Side-chain substitutions in a minibinder designed against HypA

The starting design was a 92-residue minibinder directed at the hydrogenase maturation factor HypA from Thermodesulfobacteriota.

Target sequence: MHELPVTEKILETALAHAEQHGLSRIHSITLKIGELTDLEDRWLNHYFDYLSKDTIAAGAHLVVIRVPIVLKCNVCQTRCETTKEKMADEKCPHCGAEQRFSILSGREYFIEEMAAK

Starting binder sequence: MARLRRGNYELELVEIDGVLYVYMYMRERGGLRMLGYIVDDEEELRDVIRELRRKLKRSIFREARELIEEFYYEEVARAKAELKRKKKKKSQ

This is the structural model for those sequences.
Amino acid sequence: MHELPVTEKILETALAHAEQHGLSRIHSITLKIGELTDLEDRWLNHYFDYLSKDTIAAGAHLVVIRVPIVLKCNVCQTRCETTKEKMADEKCPHCGAEQRFSILSGREYFIEEMAAK
Amino acid sequence: MARLRRGNYELELVEIDGVLYVYMYMRERGGLRMLGYIVDDEEELRDVIRELRRKLKRSIFREARELIEEFYYEEVARAKAELKRKKKKKSQ
């Protein structure tokens, strides 16, 4: 299950940043989560609450923003959004090409911002 | 684990149970930004490398790609092979 290692790294990174800057409390962490990561909000929140309990991030709120899968047609350069379920059978909405796509976004996750004092 | 630090970028590679975790730290004015990728197989590796090509300066990308590919084909592949041997041994 990828959520545990990912959540551990997010918390570790946030705590290291807070320590480096002399911050004493983390209030929230905003995450952008790509749909191709298969990371689920429920598990991220569960592990974060558990792992953060005795840290300056205890009680901090995870704000999760989903990043859609965006494809680029390699034939006509048209961009389209898709879902993981549809991606394998996707046809270009402009030219109808099949299986000729590059993934432009949706595979990464990242810390967008952190509210701390 | 493997690390590459160049200017405002730091790349960290971690193998856990045959899975590659790629962490990229990018320092911006007044903050820290972390990007993460999960790589289970070669197809995902190629996709992540393609994404990093678009995000990084050419010189940084070349070093990152080399390190990521070396780590994947040496450390991650070794871990996957060991997991297969343990599974096969258990079934005997």
């Amino acid at each position: 299950m990828h959520e545990l290692p990912v959540t551990e790294k997010i918390l570790e990174t946030a705590l290291a940043h807070a320590e480096q800057h002399g911050l004493s409390r983390i209030h929230s962490i905003t995450l952008k989560i790509g749909e191709l990561t298969d990371l689920e909000d429920r598990w991220l929140n569960h592990y974060f609450d558990y792992l953060s309990k005795d840290t300056i991030a205890a009680g901090a709120h995870l704000v999760v923003i989903r990043v859609p899968i965006v494809l680029k047609c390699n034939v006509c350069q048209t961009r389209c959004e898709t879902t993981k379920e549809k991606m394998a059978d996707e046809k270009c909405p402009h030219c109808g090409a099949e299986q000729r796509f590059s993934i432009l976004s949706g595979r990464e996750y990242f810390i967008e911002e952190m509210a701390a004092k | 684990m493997a690390r590459l630090r160049r200017g405002n970028y730091e790349l960290e590679l971690v193998e856990i149970d045959g899975v590659l975790y790629v962490y990229m730290y990018m320092r911006e004015r007044g903050g820290l930004r972390m990007l993460g990728y999960i790589v289970d197989d070669e197809e995902e590796l190629r996709d992540v490398i393609r994404e990093l090509r678009r995000k990084l300066k050419r010189s940084i990308f070349r070093e990152a790609r080399e390190l990521i590919e070396e780590f994947y084909y040496e450390e991650v592949a070794r871990a996957k092979a060991e997991l297969k041997r343990k599974k096969k041994k258990k079934s005997q």

All structures and outcomes described here were computed, and none was measured.

The binder's fourth strand lay alongside a target strand, with backbone hydrogen bonds from binder M34 and G36 to target I111 and Y109, respectively. Its second and third strands faced the target's N-terminal helix, meeting H2, P5 and K9, and a binder loop reached target H17. On the other flank, the binder's first helix ran past target I103, L104, R107 and E108. Each candidate was made from, and compared with, the best design so far, called the incumbent.

1. Y25S altered the binder's third strand, where the tyrosine only grazed target K9 and T13. Carrying Y25S, the binder was predicted to bind about as well as the incumbent, which was retained. The serine made no stable contact with the target, suggesting that the ring had contributed little.

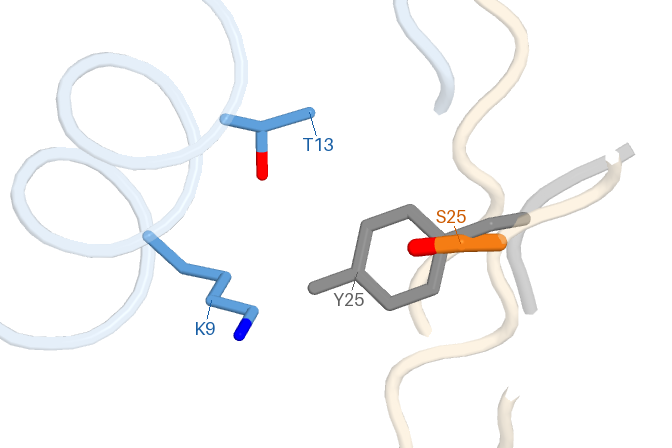
Y25S near target K9 and T13, with the old side chain in gray, the new one in orange and target residues in blue. The close-ups each come from a single predicted structure, whose polar contacts are dashed; the text follows the consensus of the predictions, so the two can differ.

2. E51R reversed a charge on the binder's first helix, where the glutamate sat close to the like-charged target E108. The computed effect on binding was a reduction, and the substitution was dropped. The arginine formed a salt bridge with E108 and a hydrogen bond to the backbone of target L104, but binder R54 lost its hold on target I103 and L104. The new interactions may have come at the expense of that neighbor.

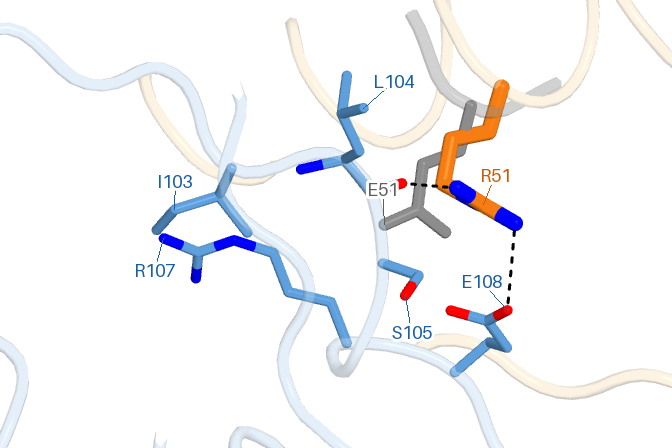
E51R beside target L104, R107 and E108.

3. E12F+V19Y put aromatic rings on the binder's second and third strands, where E12 had formed a salt bridge with target K9 and V19 had rested against target H2. With both substitutions, predicted affinity fell sharply, and the pair was rejected. The rings still touched K9 and H2, but the salt bridge was gone, as were hydrogen bonds from binder D40 to H2 and from binder R54 to target I103. The added bulk may have shifted the fit, though neither substitution could be blamed individually.

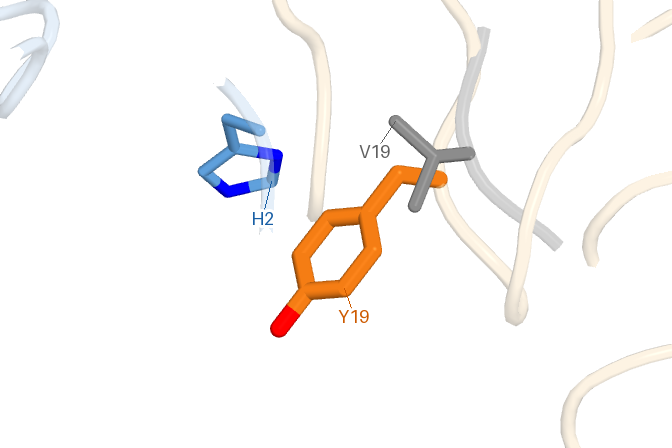
V19Y next to target H2.

4. L32Y+E51P changed the binder's loop leucine, which touched target H17, and the helix glutamate near target E108. The variant showed far poorer predicted binding and was discarded. It could not be placed reliably on the target, so no new contacts were assigned. Proline tends to disrupt helices, and tyrosine may have been too large for the loop site, but their effects were not separated.

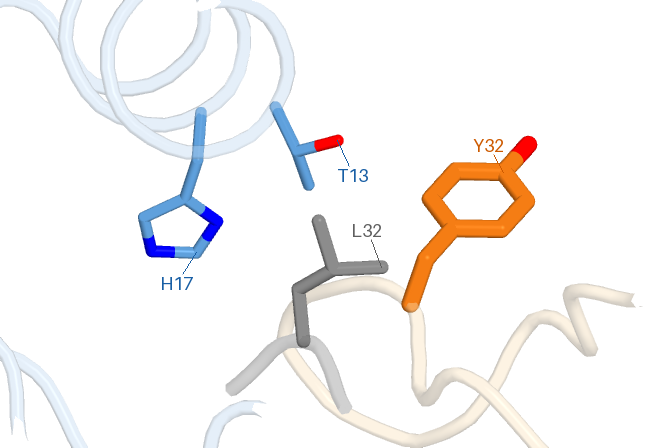
L32Y near target T13 and H17, with the variant superimposed on the earlier design's pose.

5. E51M replaced the same binder glutamate, beside target E108, with an uncharged, flexible side chain. Predicted affinity was classed as improved, and this candidate became the incumbent. The methionine lay against target I103, S105 and R107. It probably relieved the repulsion from E108 while adding nonpolar contact, and it did so without displacing binder R54 as arginine had.

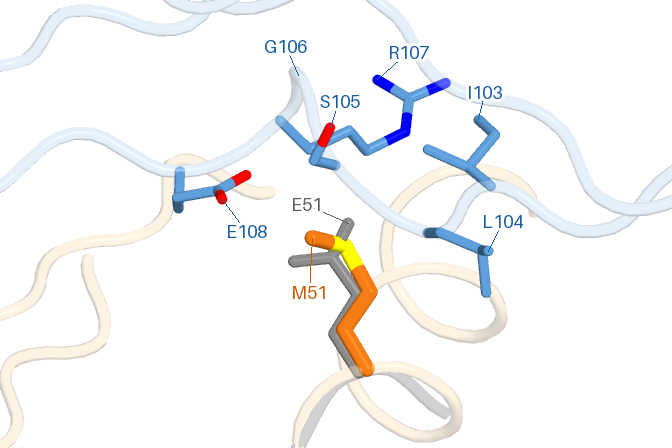
E51M among target I103, S105, R107 and E108.

6. Y23F removed the hydroxyl from a tyrosine on the binder's third strand that leaned against target K9. According to the prediction, the variant bound worse than the incumbent, and Y23 was kept. The phenylalanine still met K9, while binder Y21 and M34 gained contact with target V6 and I10, respectively. These contacts did not explain the loss.

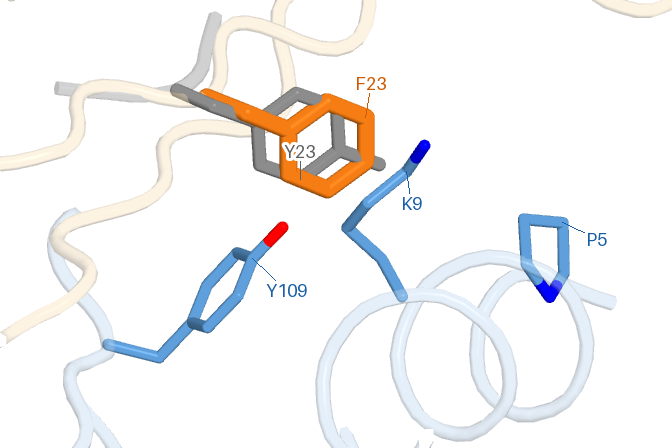
Y23F with target P5, K9 and Y109.

7. L32I+R33S changed adjacent residues in the binder's loop. In the incumbent, L32 touched target T13, H17, I111 and M114, while R33 only brushed I111. Carrying both, the binder was predicted to bind better, and it became the incumbent, with E51M retained. The isoleucine kept the leucine's partners and added target A14 and E113, the serine lightly touched T13, and binder M34 gained contact with target Y109. Isoleucine may have fitted more snugly between the target's helix and strand, but removal of the arginine could also have contributed.

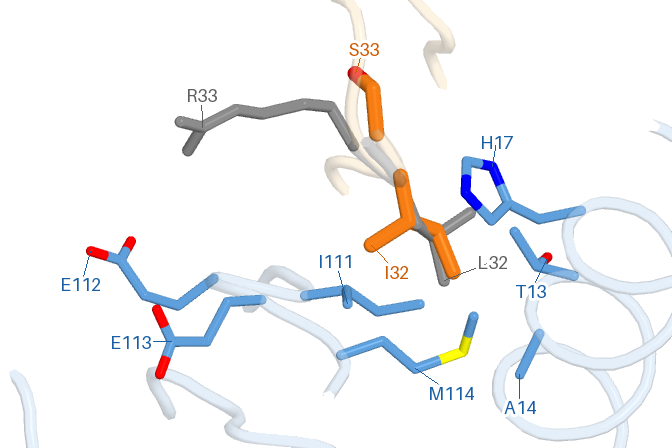
L32I+R33S near target T13, A14, H17, I111, E113 and M114.

8. Y23F was tested again on the new incumbent, in which binder Y23 still lay against target K9. Its computed effect on binding was again a reduction, and it was not adopted. The K9 contact persisted, and the same additional contacts with target V6 and I10 appeared. The repeat suggested that the hydroxyl mattered, although no hydrogen bond from it to the target was identified.

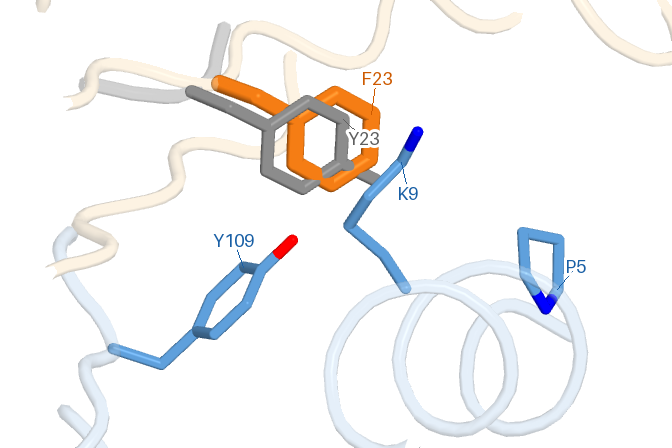
Y23F in the later background, with target P5, K9 and Y109.

9. L35R introduced a charge on the binder's fourth strand, where the leucine rested on target E108 and F110. With this substitution, affinity was expected to fall, and the incumbent stood. The arginine kept both contacts and formed a salt bridge with E108, which also gained polar interactions with binder Y37 and K55. However, binder I32 lost contact with target T13, A14 and E113. The loosened loop plausibly cost more than the polar interactions returned.

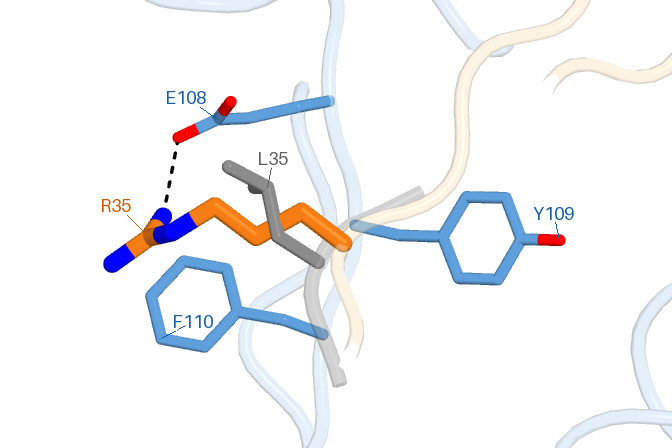
L35R over target E108, Y109 and F110.

10. G31V added a branched side chain to the binder's loop, at a glycine that made only slight contact with target H17. The variant showed poorer predicted binding and was set aside. The valine likewise only skimmed H17, so the contacts offered no explanation. Glycine allows backbone angles that valine disfavors, and the loop may have needed that freedom.

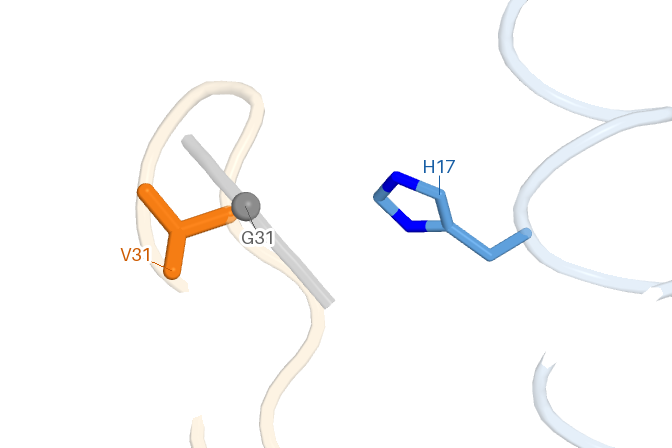
G31V near target H17.

11. D47E+M51E lengthened one acid on the binder's first helix and restored another. D47 had touched target I103 and formed a salt bridge with target R107, against which M51 also lay. Predicted affinity was classed as compromised, and neither substitution was kept. E47 preserved the salt bridge but no longer touched I103, and E51 again placed a negative charge near target E108. The result agreed with the earlier benefit of methionine, though the share due to D47E was unknown.

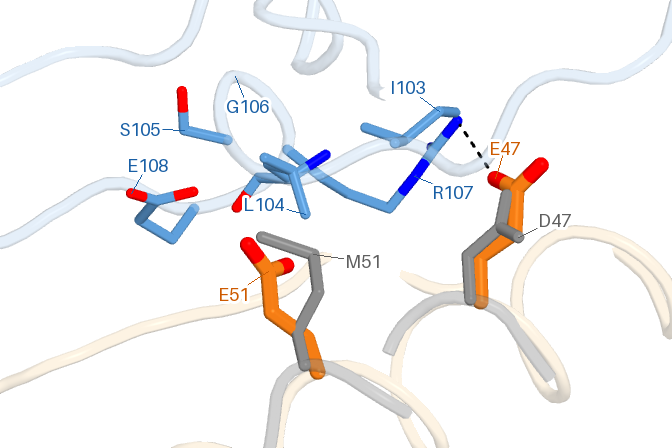
D47E+M51E beside target I103, R107 and E108.

12. K84R exchanged one basic residue for another on the binder's second helix, where the lysine had no lasting contact with the target. According to the prediction, the variant bound much like the incumbent, which remained in place. The arginine also stayed clear of the target, consistent with a position outside the interface.

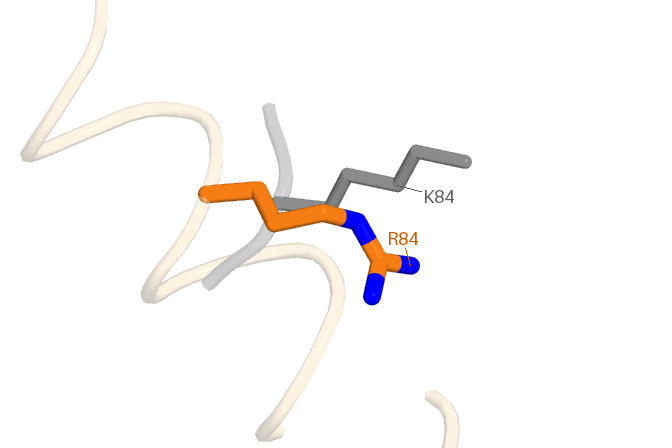
K84R, with no target residue close enough to be drawn.

13. I32T placed a smaller, polar residue in the binder's loop, where the isoleucine contacted target T13, A14, H17, I111, E113 and M114. Carrying I32T, the binder was predicted to bind worse, and isoleucine was retained. The threonine held no stable target contact, and binder M34 traded target T13 for I10. Because threonine is also branched near the backbone, the site appeared to need nonpolar bulk rather than branching alone.

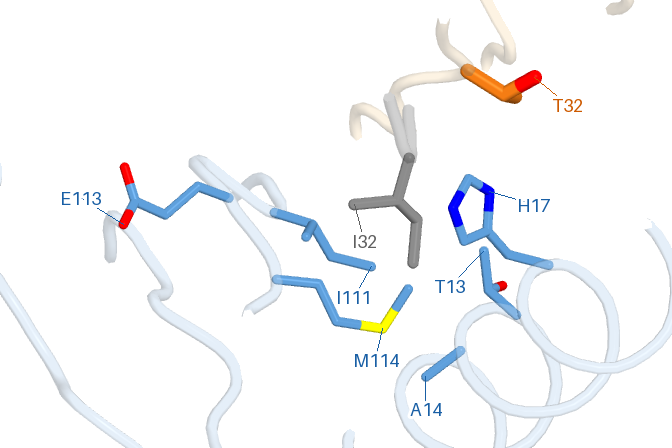
I32T facing target T13, A14, H17, I111, E113 and M114.

14. Y25F+E28R changed the binder tyrosine that grazed target K9 and T13, along with a loop glutamate that had no persistent target contact. The computed effect on binding was roughly neutral, and the incumbent was unchanged. F25 touched the same residues just as lightly, R28 did not engage the target, and binder M34 gained contact with target I10. Together with Y25S, this suggested that position 25 was permissive.

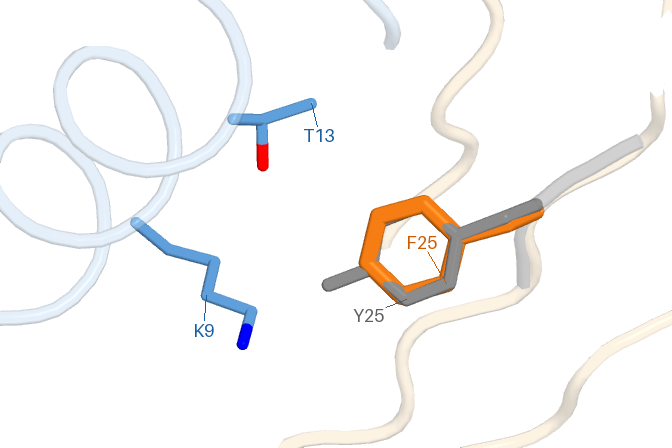
Y25F near target K9 and T13.

15. V19T introduced a hydroxyl on the binder's third strand, where the valine rested against target H2. With threonine there, affinity was expected to hold about steady, and the substitution was not carried forward. T19 kept the contact, and binder D40 regained a hydrogen bond to H2. Similar size and shape probably sufficed at this position.

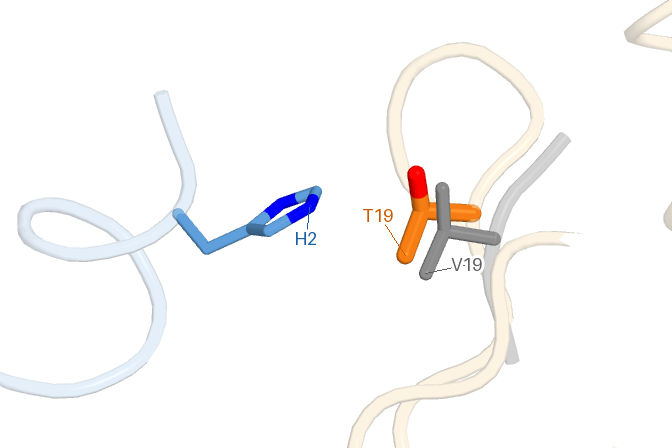
V19T next to target H2.

16. Y23Q+I32V replaced the binder's ring against target K9 and shortened the loop residue lodged between the target's helix and strand. The variant showed poorer predicted binding and was rejected. Q23 still touched K9 and formed a hydrogen bond with target Y109, whereas V32 kept only faint contact with target T13 and H17. The lost loop contacts were a plausible cause, but position 23 had also proved sensitive, and either substitution could have been responsible.

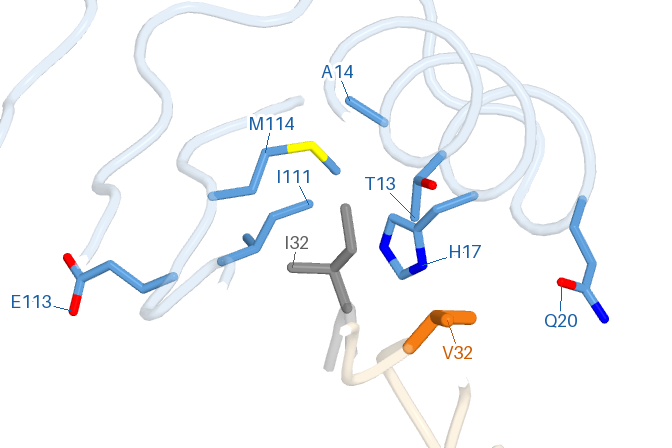
I32V near target T13, A14, H17, I111, E113 and M114.

17. E12Q removed the charge from the residue on the binder's second strand that formed a salt bridge with target K9. Predicted affinity was classed as essentially unaltered, and the incumbent was kept. The glutamine formed a hydrogen bond with K9 instead, and binder Y25 gained one with target T13. A neutral polar partner for K9 therefore seemed adequate.

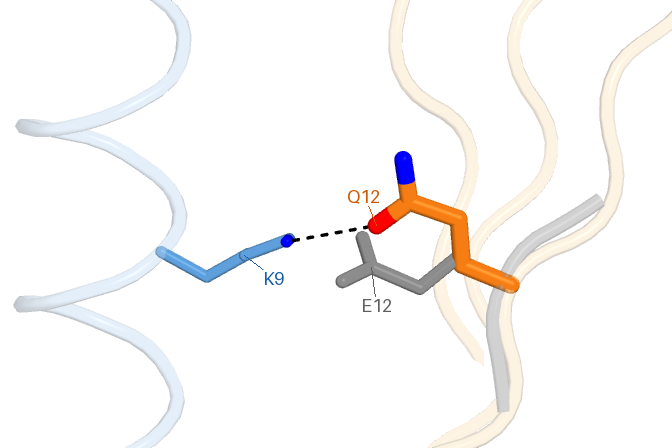
E12Q beside target K9.

18. Y23K exchanged the binder tyrosine lying against target K9 for a lysine. According to the prediction, the variant bound far worse than the incumbent, and it was discarded. K23 still touched K9, bringing positive charges together, and binder I32 lost contact with target T13, A14 and E113. Repulsion and loss of the ring may together have unsettled the interface, which would explain a larger penalty than that of Y23F.

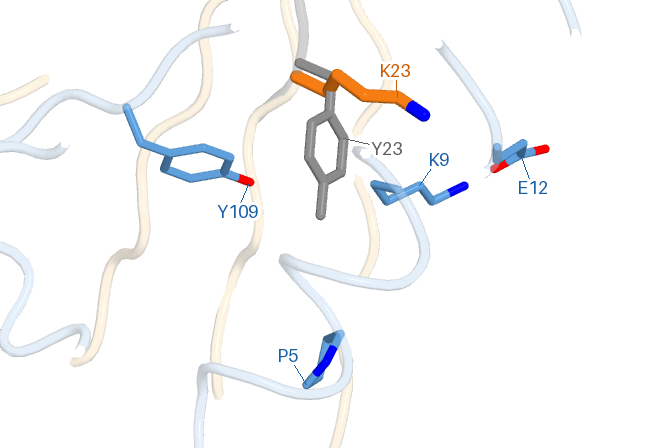
Y23K with target P5, K9, E12 and Y109.

The best design overall carried L32I+R33S+E51M. It was predicted to bind far better than the starting design, and its interface was modelled with confidence.

Final binder sequence: MARLRRGNYELELVEIDGVLYVYMYMRERGGISMLGYIVDDEEELRDVIRMLRRKLKRSIFREARELIEEFYYEEVARAKAELKRKKKKKSQ

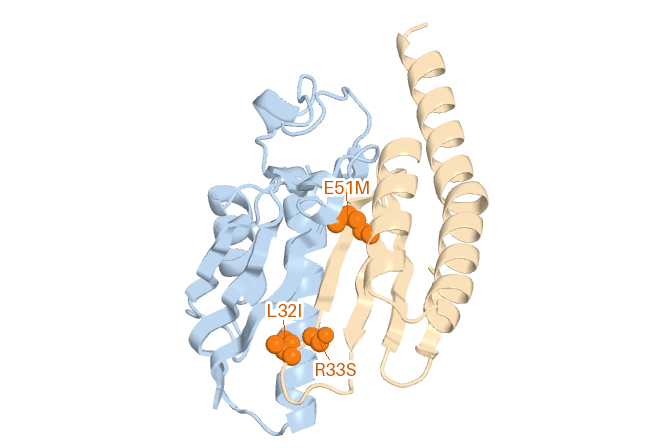
The final complex, with the target in pale blue, the binder in pale orange and the side chains that differ from the start as orange spheres.

The predictions favored a binder that paired its fourth strand with target Y109 and I111 and anchored both flanks. That strand's M34, L35, Y37 and I38 supplied side-chain contacts, although only L35 was varied. On one flank, binder position 32 called for a sizeable aliphatic residue between the target's helix and strand, with isoleucine the best tested, alongside G31 and S33. On the other, uncharged methionine at binder position 51 suited the surface around target R107 and E108. Binder E44 and D47 paired with R107, and binder R54 held target I103 and L104. Against target K9, the predictions favored tyrosine at binder position 23 and accepted glutamate or glutamine at position 12. Binder position 19 tolerated threonine, and positions 25, 28 and 84 appeared to matter little.

The predictions disfavored a small polar residue at binder position 32, valine at 31, either charge at 51 and every tested replacement of Y23, especially lysine. Aromatic rings at 12 and 19 together, and L32Y with a helix proline, were also strongly disfavored. New salt bridges to target E108, from binder position 35 or 51, came with lost contacts elsewhere and weaker predicted binding.